Mutating a minibinder against a probable nicotinate-nucleotide adenylyltransferase

The target was a probable nicotinate-nucleotide adenylyltransferase from the Microgenomates group.

Target sequence: MNITVFGGAFDPPHLGHLAVTRALLEQKLADEVWLLPVKIHAFEKNLSNEQHRLAMLELIHSPQTRIEVAELEQTGVNYTYKTLVALAAKHPEQTFSFVVGSDNLKQFHRWDEYEALIARFPFFIYPRAGYPLEPLYQNMRVIPHVQPVQVSSTQVRERVAAGTSISDLVHPLVERYIQDHTLYVGTAYIDKSSQRSR

Starting binder sequence: NKKKKEEEIKYIARRVKYIMIAILAPSGGPLEAYGKLAEIILNNYVPEKLIRKLIRTLKKKAKKIKDPELRKGLYRLVKIAKKKLAQ

Backbone model:
Amino acid sequence: MNITVFGGAFDPPHLGHLAVTRALLEQKLADEVWLLPVKIHAFEKNLSNEQHRLAMLELIHSPQTRIEVAELEQTGVNYTYKTLVALAAKHPEQTFSFVVGSDNLKQFHRWDEYEALIARFPFFIYPRAGYPLEPLYQNMRVIPHVQPVQVSSTQVRERVAAGTSISDLVHPLVERYIQDHTLYVGTAYIDKSSQRSR
Amino acid sequence: NKKKKEEEIKYIARRVKYIMIAILAPSGGPLEAYGKLAEIILNNYVPEKLIRKLIRTLKKKAKKIKDPELRKGLYRLVKIAKKKLAQ
Repeated sequence: MNITVFGGAFDPPHLGHLAVTRALLEQKLADEVWLLPVKIHAFEKNLSNEQHRLAMLELIHSPQTRIEVAELEQTGVNYTYKTLVALAAKHPEQTFSFVVGSDNLKQFHRWDEYEALIARFPFFIYPRAGYPLEPLYQNMRVIPHVQPVQVSSTQVRERVAAGTSISDLVHPLVERYIQDHTLYVGTAYIDKSSQRSR
Repeated sequence: NKKKKEEEIKYIARRVKYIMIAILAPSGGPLEAYGKLAEIILNNYVPEKLIRKLIRTLKKKAKKIKDPELRKGLYRLVKIAKKKLAQ
């Protein structure tokens, strides 16, 4: 099978993540999409953060998706090569590609082993509003027919902290989960430097 | 092979764990989460030890939930889990 790995914090998952996943599957660019939540290196990580993100992903799980817990660093940009090599070794019958937003293109050359990474694994690029679709390396391909993603997890978290509706940004089950577990009510200020794709 | 089957069993156990976090919320979670857990139990191998733990946990939750629709949903999940255990 052709498997596209979608790495991200998913904190929370939002409608942009779903739109990209749907585009890959409906256009048959991937047989399955593996959602790979990045590890966050937190000094006082409680049970809630990683488990909440995984629980929200499980609520939007479909037969053509898989939630993989293979380890990515929080920055993702530094260690994606090692993670994909490990996944490919664990699943020798599968072929792997990776999907990222256009917000990663300018700094892609700083990713660990980036030349080996792009030489071995195809990349799909989804457009993200405000970020050009360049530079494109030879093994990179823009996903056709995807509207530029405007929603970000930071926007969702900021709206929750402000008491503003998130119904237009996330799946209804994710919205309910955030309410049920009182998530993000105190995080409005913490992640100023990462407004879009965390 | 045996390693691949063991990995799939672990994957299913993680899915059960994460959907249960939604169900075990103080509110009782959304009924859609109950349906998702039922689907996981019905369509996959779930280790007997995990099913027995689910039955105990769901019964405890059902005793605490005041909402009659959610309580009925929790007891329906218990029935499904018991039926799977008997297979």

Nothing was measured at the bench; all structures and effects on binding described here are computed predictions.

The first variant placed R15→Y in helix 1 of the starting binder, which served as the template, the design to beat and build on. R15 lay against the target's E58 and formed a salt bridge with it. Introducing R15→Y greatly decreased the predicted affinity for the target, and the template was unchanged. The model could not place the variant with confidence. Tyrosine lacks arginine's positive charge and flexible reach, so it probably made a poor partner for the carboxylate of E58.

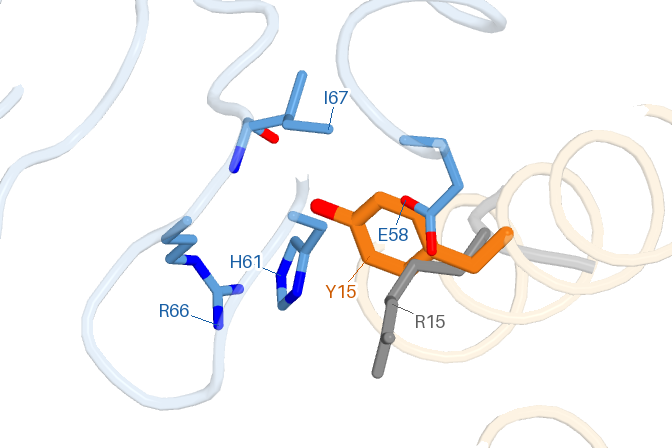
R15→Y overlaid on the template's pose near target E58, H61, R66 and I67, with the old side chain in gray, the new one in orange and target residues in blue. Here and below, any dashes link polar atoms that lie close in one sampled model; the discussion ignores those that don't recur across predictions.

The next variant carried A22→L, near the end of helix 1, where the alanine rested on the target's L59 and Y177. With A22→L, the modelled association seemed to deteriorate sharply, and the mutation was dropped. L22 kept both partners and also reached the target's A55. However, binder Y18 lost A55, binder I19 lost L59, and the backbone of binder I21 lost its hydrogen bond to the target's H181. Leucine suited this hydrophobic patch chemically but may have been too large, holding its neighbors off the surface.

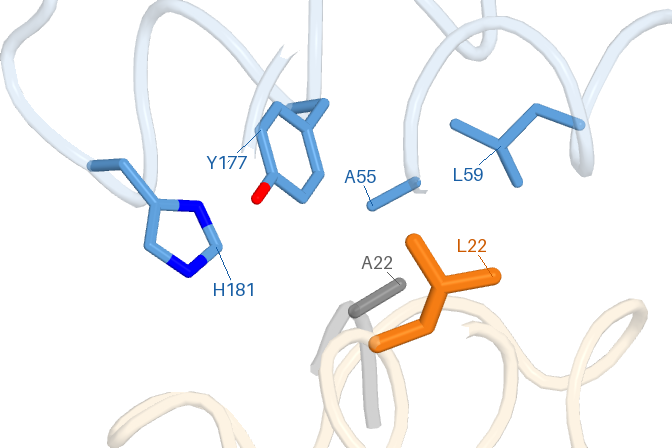
A22→L with target A55, L59, Y177 and H181.

Y11→H, R15→L and Y18→F were then made together. Y11 had lain against the target's R66 and I67 and hydrogen-bonded to H61 and the I67 backbone. R15 had paired with E58, and Y18 had covered Q51, L54, A55 and E58. In our computational screen, the combination was predicted to weaken binding severely, and it was set aside. No reliable binding geometry emerged. Removing two hydroxyl groups and a charge probably stripped helix 1 of polar anchors, although the cost of each could not be separated.

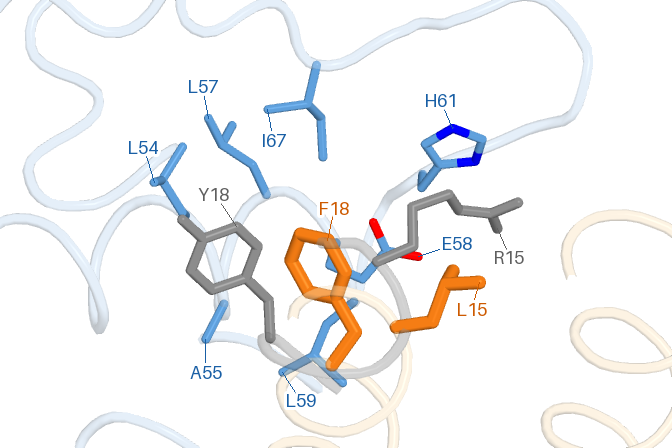
Y18→F and R15→L overlaid on the template's pose, with target L54, A55, L57, E58, L59, H61 and I67.

Binder A22, in contact with the target's L59 and Y177, was next mutated to proline. Introducing A22→P increased the predicted affinity, and this variant became the template. P22 kept both partners, while binder Y18 lost A55, I21 lost its backbone bond to H181, and A25 lost D180. The contacts therefore did not explain the gain. Y18 and I21 had suffered the same losses with leucine, so those were unlikely to account for that result either. Proline's compact ring may simply have fitted a space too tight for leucine.

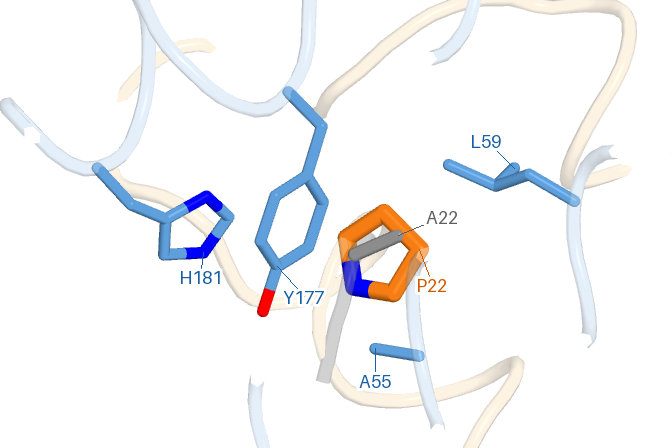
A22→P with target A55, L59, Y177 and H181.

R15→Y was tested on the new template, where the arginine touched the target's H61 as well as forming its salt bridge with E58. With R15→Y, the predicted association seemed to deteriorate markedly, and R15 stayed. The variant's position on the target was again uncertain, suggesting that P22 had not eased the need for arginine here.

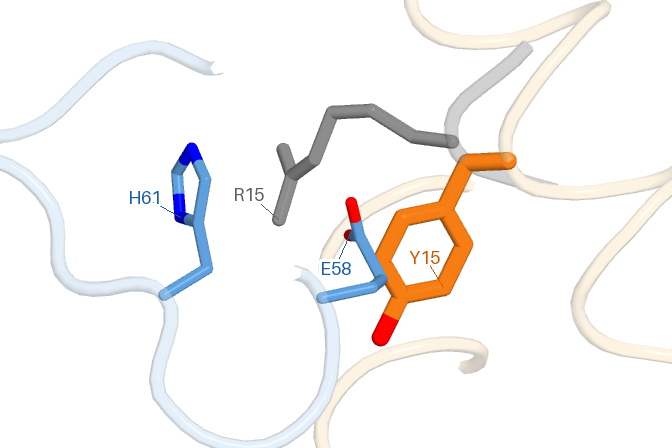
R15→Y overlaid on the template's pose, with target E58 and H61.

Another variant combined Y11→D, R15→K and I21→T. Y11 had engaged the target's H61, R66 and I67, R15 had engaged E58 and H61, and I21 had sat against Q51, A55 and Y177. The screen predicted much weaker binding for this set, which was discarded. It gave no trustworthy complex. Aspartate is far shorter than tyrosine, threonine offers less hydrophobic surface than isoleucine, and lysine retains arginine's charge without its flat, hydrogen-bonding guanidinium group. Any of these differences could have mattered.

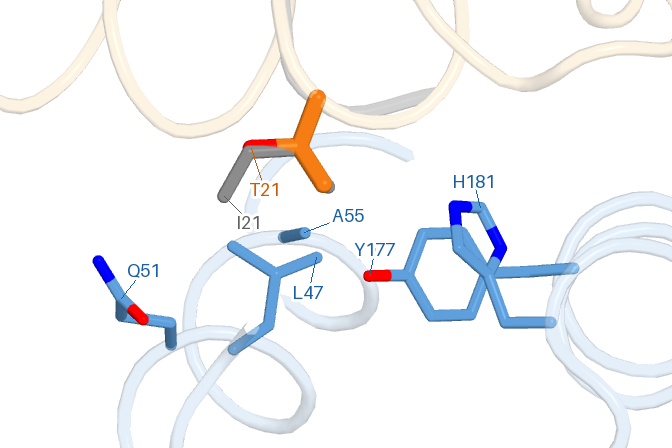
I21→T overlaid on the template's pose, with target L47, Q51, A55, Y177 and H181.

E8→Y replaced a glutamate, early in helix 1, that formed a salt bridge with the target's R66. Introducing it into the binder lowered the computed affinity substantially, so E8 was retained. The model found no dependable docking arrangement. Either the missing charge or the added aromatic bulk might have been responsible, and this variant alone could not distinguish them.

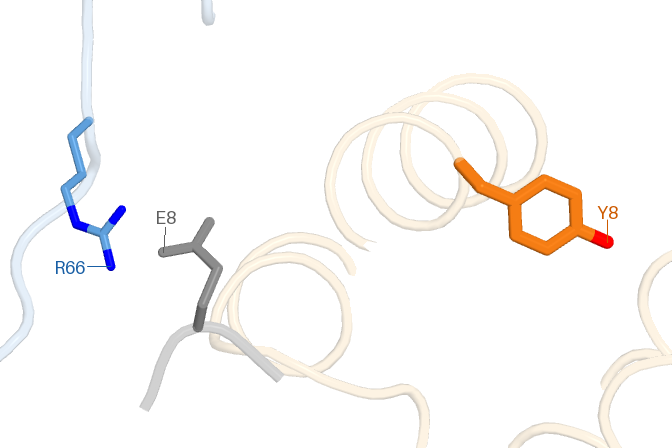
E8→Y overlaid on the template's pose, with target R66.

Y11→E, Y18→Q and P22→T came next. Y11 had contacted the target's H61, R66 and I67, Y18 had lain over Q51 and L54, and P22 had met L59 and Y177. With these mutations, the modelled association appeared far poorer, and none was kept. The binding mode was too uncertain to interpret. Three rings had given way to polar side chains, which plausibly removed much of the surface that helix 1 buried against the target.

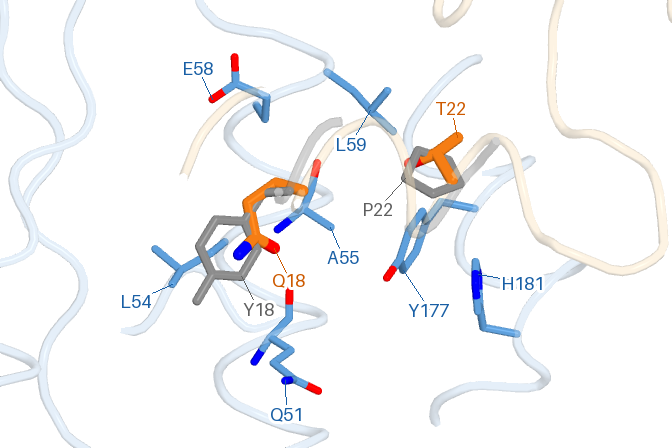
Y18→Q and P22→T with target Q51, L54, A55, E58, L59, Y177 and H181.

K4→D reversed a charge near the binder's N-terminus, where the lysine formed a salt bridge with the target's E93. In the screen, K4→D was predicted to leave binding about the same, and the template kept K4. D4 made no persistent contact with the target. The bridge had probably contributed little, as is common for charge pairs at the wet edge of an interface.

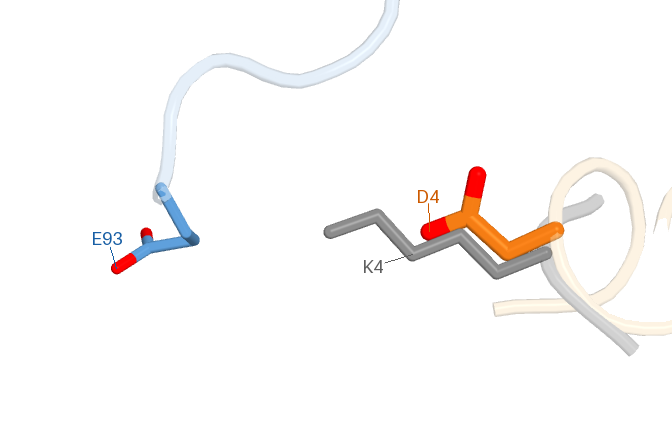
K4→D with target E93.

The following variant carried K4→Y, R15→H and K36→S. K4 had paired with the target's E93, and R15 with E58 and H61. K36, in helix 2, had lain along L59 and hydrogen-bonded to its backbone. Introducing these mutations caused a large drop in predicted affinity, and they were not carried forward. The variant could not be positioned reliably. Since K4 had already proved replaceable, the likelier causes were the shorter, mostly neutral histidine at 15 and a serine at 36 too short to reach L59, though neither was tested alone.

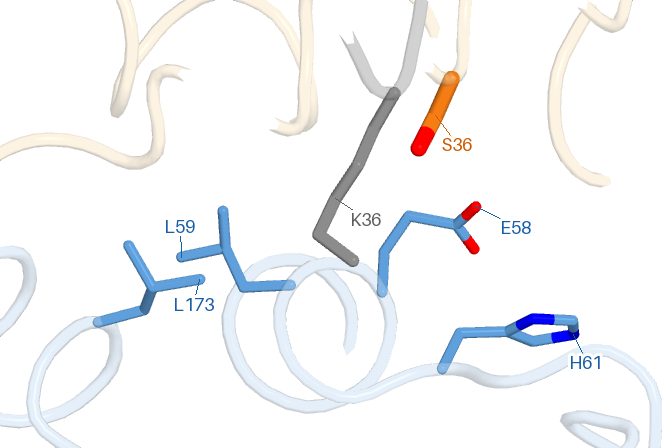
K36→S overlaid on the template's pose, with target E58, L59, H61 and L173.

V16→I in helix 1 was paired with E69→K in helix 4 of the binder. Neither original residue touched the target consistently. With this pair, the predicted association seemed to improve, and the variant became the template. I16 and K69 also made no lasting target contact, so the interface offered no direct explanation. Better packing within the binder or its more positive charge may have helped, but the credit could not be assigned to either mutation.

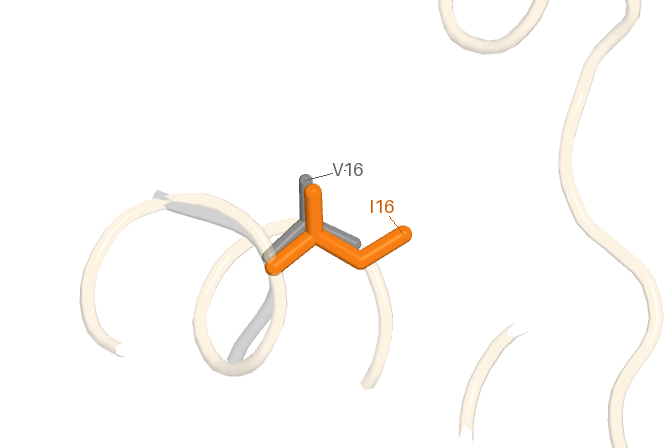
V16→I, with no target residue close enough to be drawn.

E8→Q, Y11→F and I19→Q were applied to this template. E8 had paired with the target's R66, Y11 had rested on R66 and hydrogen-bonded to the I67 backbone, and I19 had touched E58 and L59. The screen predicted that the combination would weaken binding greatly, and it was dropped. No convincing placement was found. Phenylalanine lacks the hydroxyl presumably used to bond with I67, and glutamine at 19 put a polar group beside the hydrophobic L59. Both were plausible liabilities, but they were confounded with each other and with E8→Q.

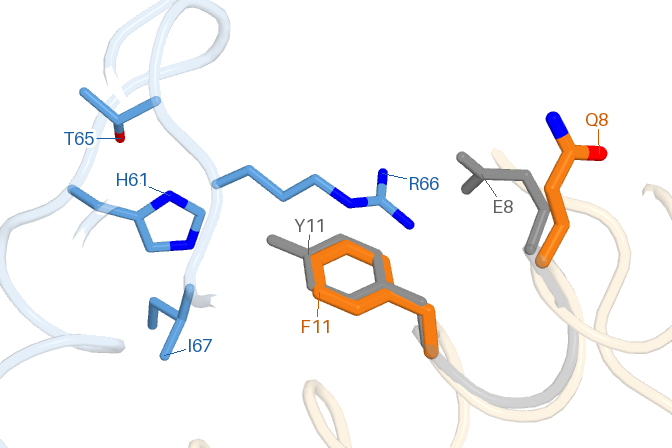
Y11→F and E8→Q overlaid on the template's pose, with target H61, T65, R66 and I67.

E7→T was combined with R15→Y. E7 had leaned on the target's K90, while R15 now hydrogen-bonded to H61 in addition to its salt bridge with E58. Introducing the pair decreased the modelled affinity steeply, leaving the template in place. The complex was again poorly defined. R15→Y had done the same by itself on earlier templates, so the result said little about E7→T.

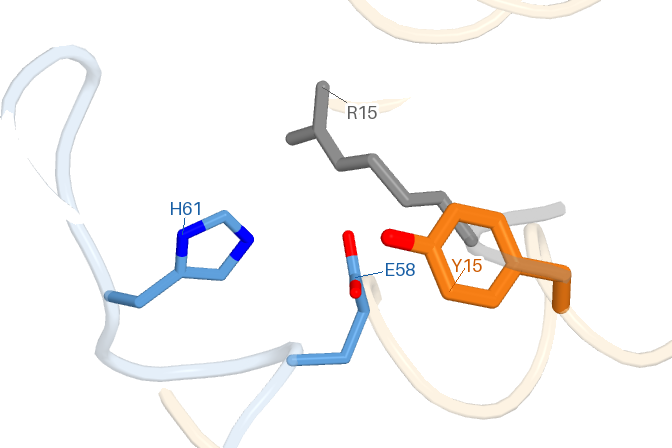
R15→Y overlaid on the template's pose, with target E58 and H61.

G29→K altered the loop between helices 1 and 2, where the glycine backbone hydrogen-bonded to the target's R176. With G29→K, the computed association seemed to deteriorate, and the glycine was kept. K29 only grazed R176 and D180, the hydrogen bond disappeared, and binder I19 lost contact with L59. Glycine may have permitted a loop shape that lysine disfavored, and a positive charge beside R176 was probably unhelpful too.

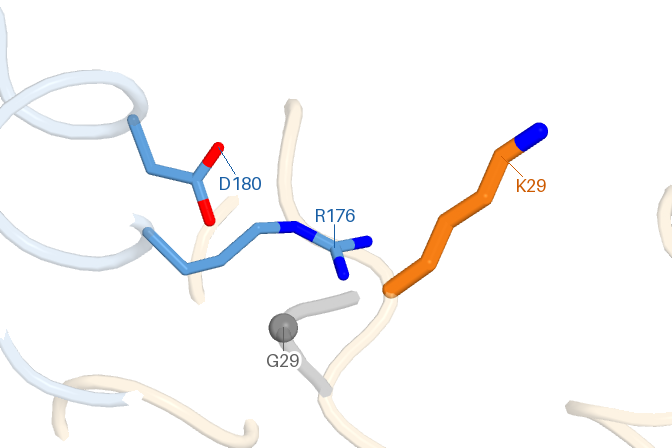
G29→K with target R176 and D180.

R14→S, R15→Q and I19→V shortened three side chains on helix 1. R14 had touched the target's V69, R15 had engaged E58 and H61, and I19 had spanned E58 and L59. In the screen, this variant was predicted to bind much more weakly, and it was not adopted. S14 had no stable partner, and V19 reached E58 but not L59. Q15 still touched and hydrogen-bonded to E58, without the salt bridge or the contact with H61. The shorter residues apparently could not cover the same surface, though their individual effects were unresolved.

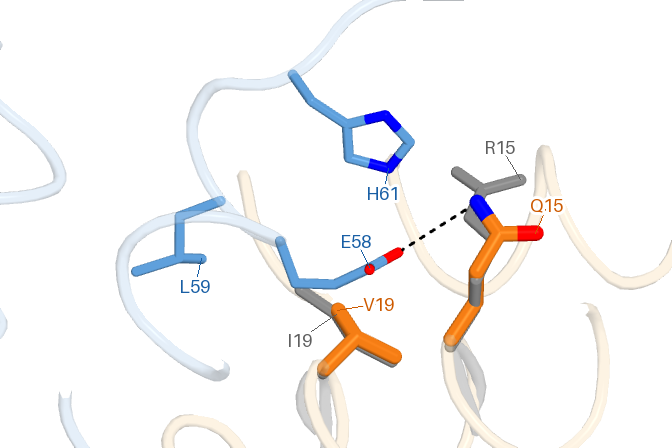
R15→Q and I19→V with target E58, L59 and H61.

I19→M, A25→H and L42→E were made together. I19 had contacted the target's E58 and L59, loop residue A25 had only brushed H181, and L42 in helix 2 had no regular target contact. Introducing these mutations raised the predicted affinity, and the variant became the template. M19 kept both partners, and E42 stayed clear of the target. H25 lay against D180 and H181 and hydrogen-bonded to the D180 backbone. Elsewhere in the binder, Y18 regained A55, S27 gained a hydrogen bond to R176, and K36 reached L173, while I21 lost Q51. Histidine filling a gap left by alanine was an appealing explanation, but the flexible methionine or the added glutamate could also have contributed.

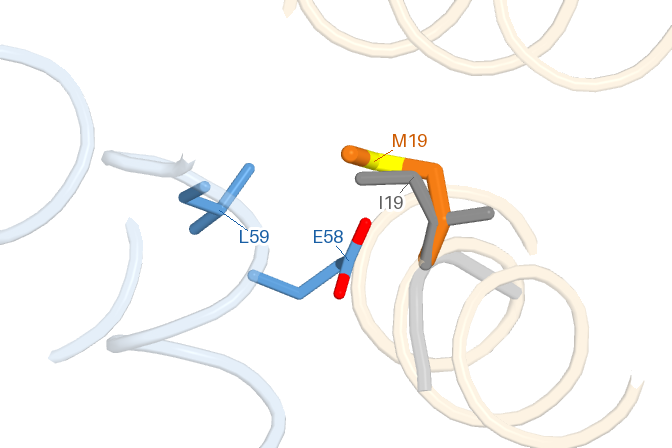
I19→M with target E58 and L59.

E8→N exchanged the glutamate paired with the target's R66 for a small neutral amide. With E8→N, the predicted association seemed to hold, and the template retained E8. N8 formed no sustained target contact, so the salt bridge appeared dispensable here. This suggested that the earlier E8→Y result owed more to tyrosine's bulk than to the lost charge, although the templates differed.

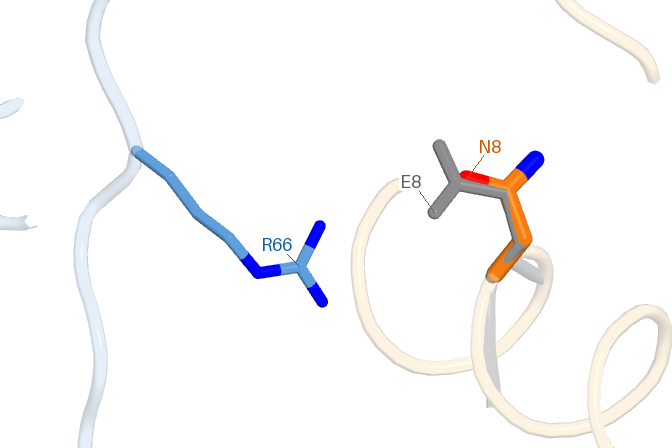
E8→N with target R66.

The best design overall carried V16→I, I19→M, A22→P, A25→H, L42→E and E69→K. It was predicted to bind far better than the starting binder, and its interface was modelled with confidence.

Final binder sequence: NKKKKEEEIKYIARRIKYMMIPILHPSGGPLEAYGKLAEIIENNYVPEKLIRKLIRTLKKKAKKIKDPKLRKGLYRLVKIAKKKLAQ

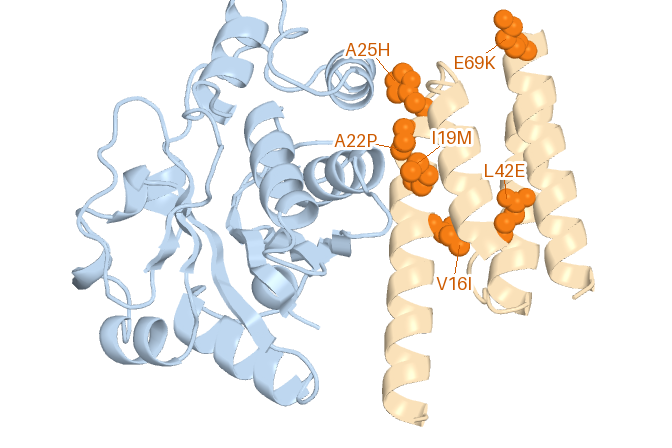
The whole final complex, with the target in pale blue, the binder in pale orange and side chains that differ from the start as orange spheres.

The predictions favored a binder that laid helix 1 across the target's surface from Q51 to V69, with arginine at 15 to engage E58 and H61. Every variant lacking that arginine fared far worse, although only tyrosine was tested alone. Tyrosine was favored at binder position 11, against R66 and I67, and at 18, over Q51, L54 and A55, on evidence from combined mutations only. The target's A55, L59 and Y177 appeared to want hydrophobic partners of the right size: methionine or isoleucine at 19, isoleucine at 21 and a compact residue at 22, where proline outdid alanine.

Against the target's helix from L173 to H181, the favored loop had histidine at 25, hydrogen-bonding serine at 27, glycine at 29 and proline at 30, supported by E32 and the long side chain of K36. Of these, only the glycine was probed in isolation. The salt bridges from binder positions 4 and 8 seemed optional. The predictions argued against tyrosine at 8 or 15, leucine at 22, lysine at 29, and shortening or making polar several of helix 1's central contact residues at once.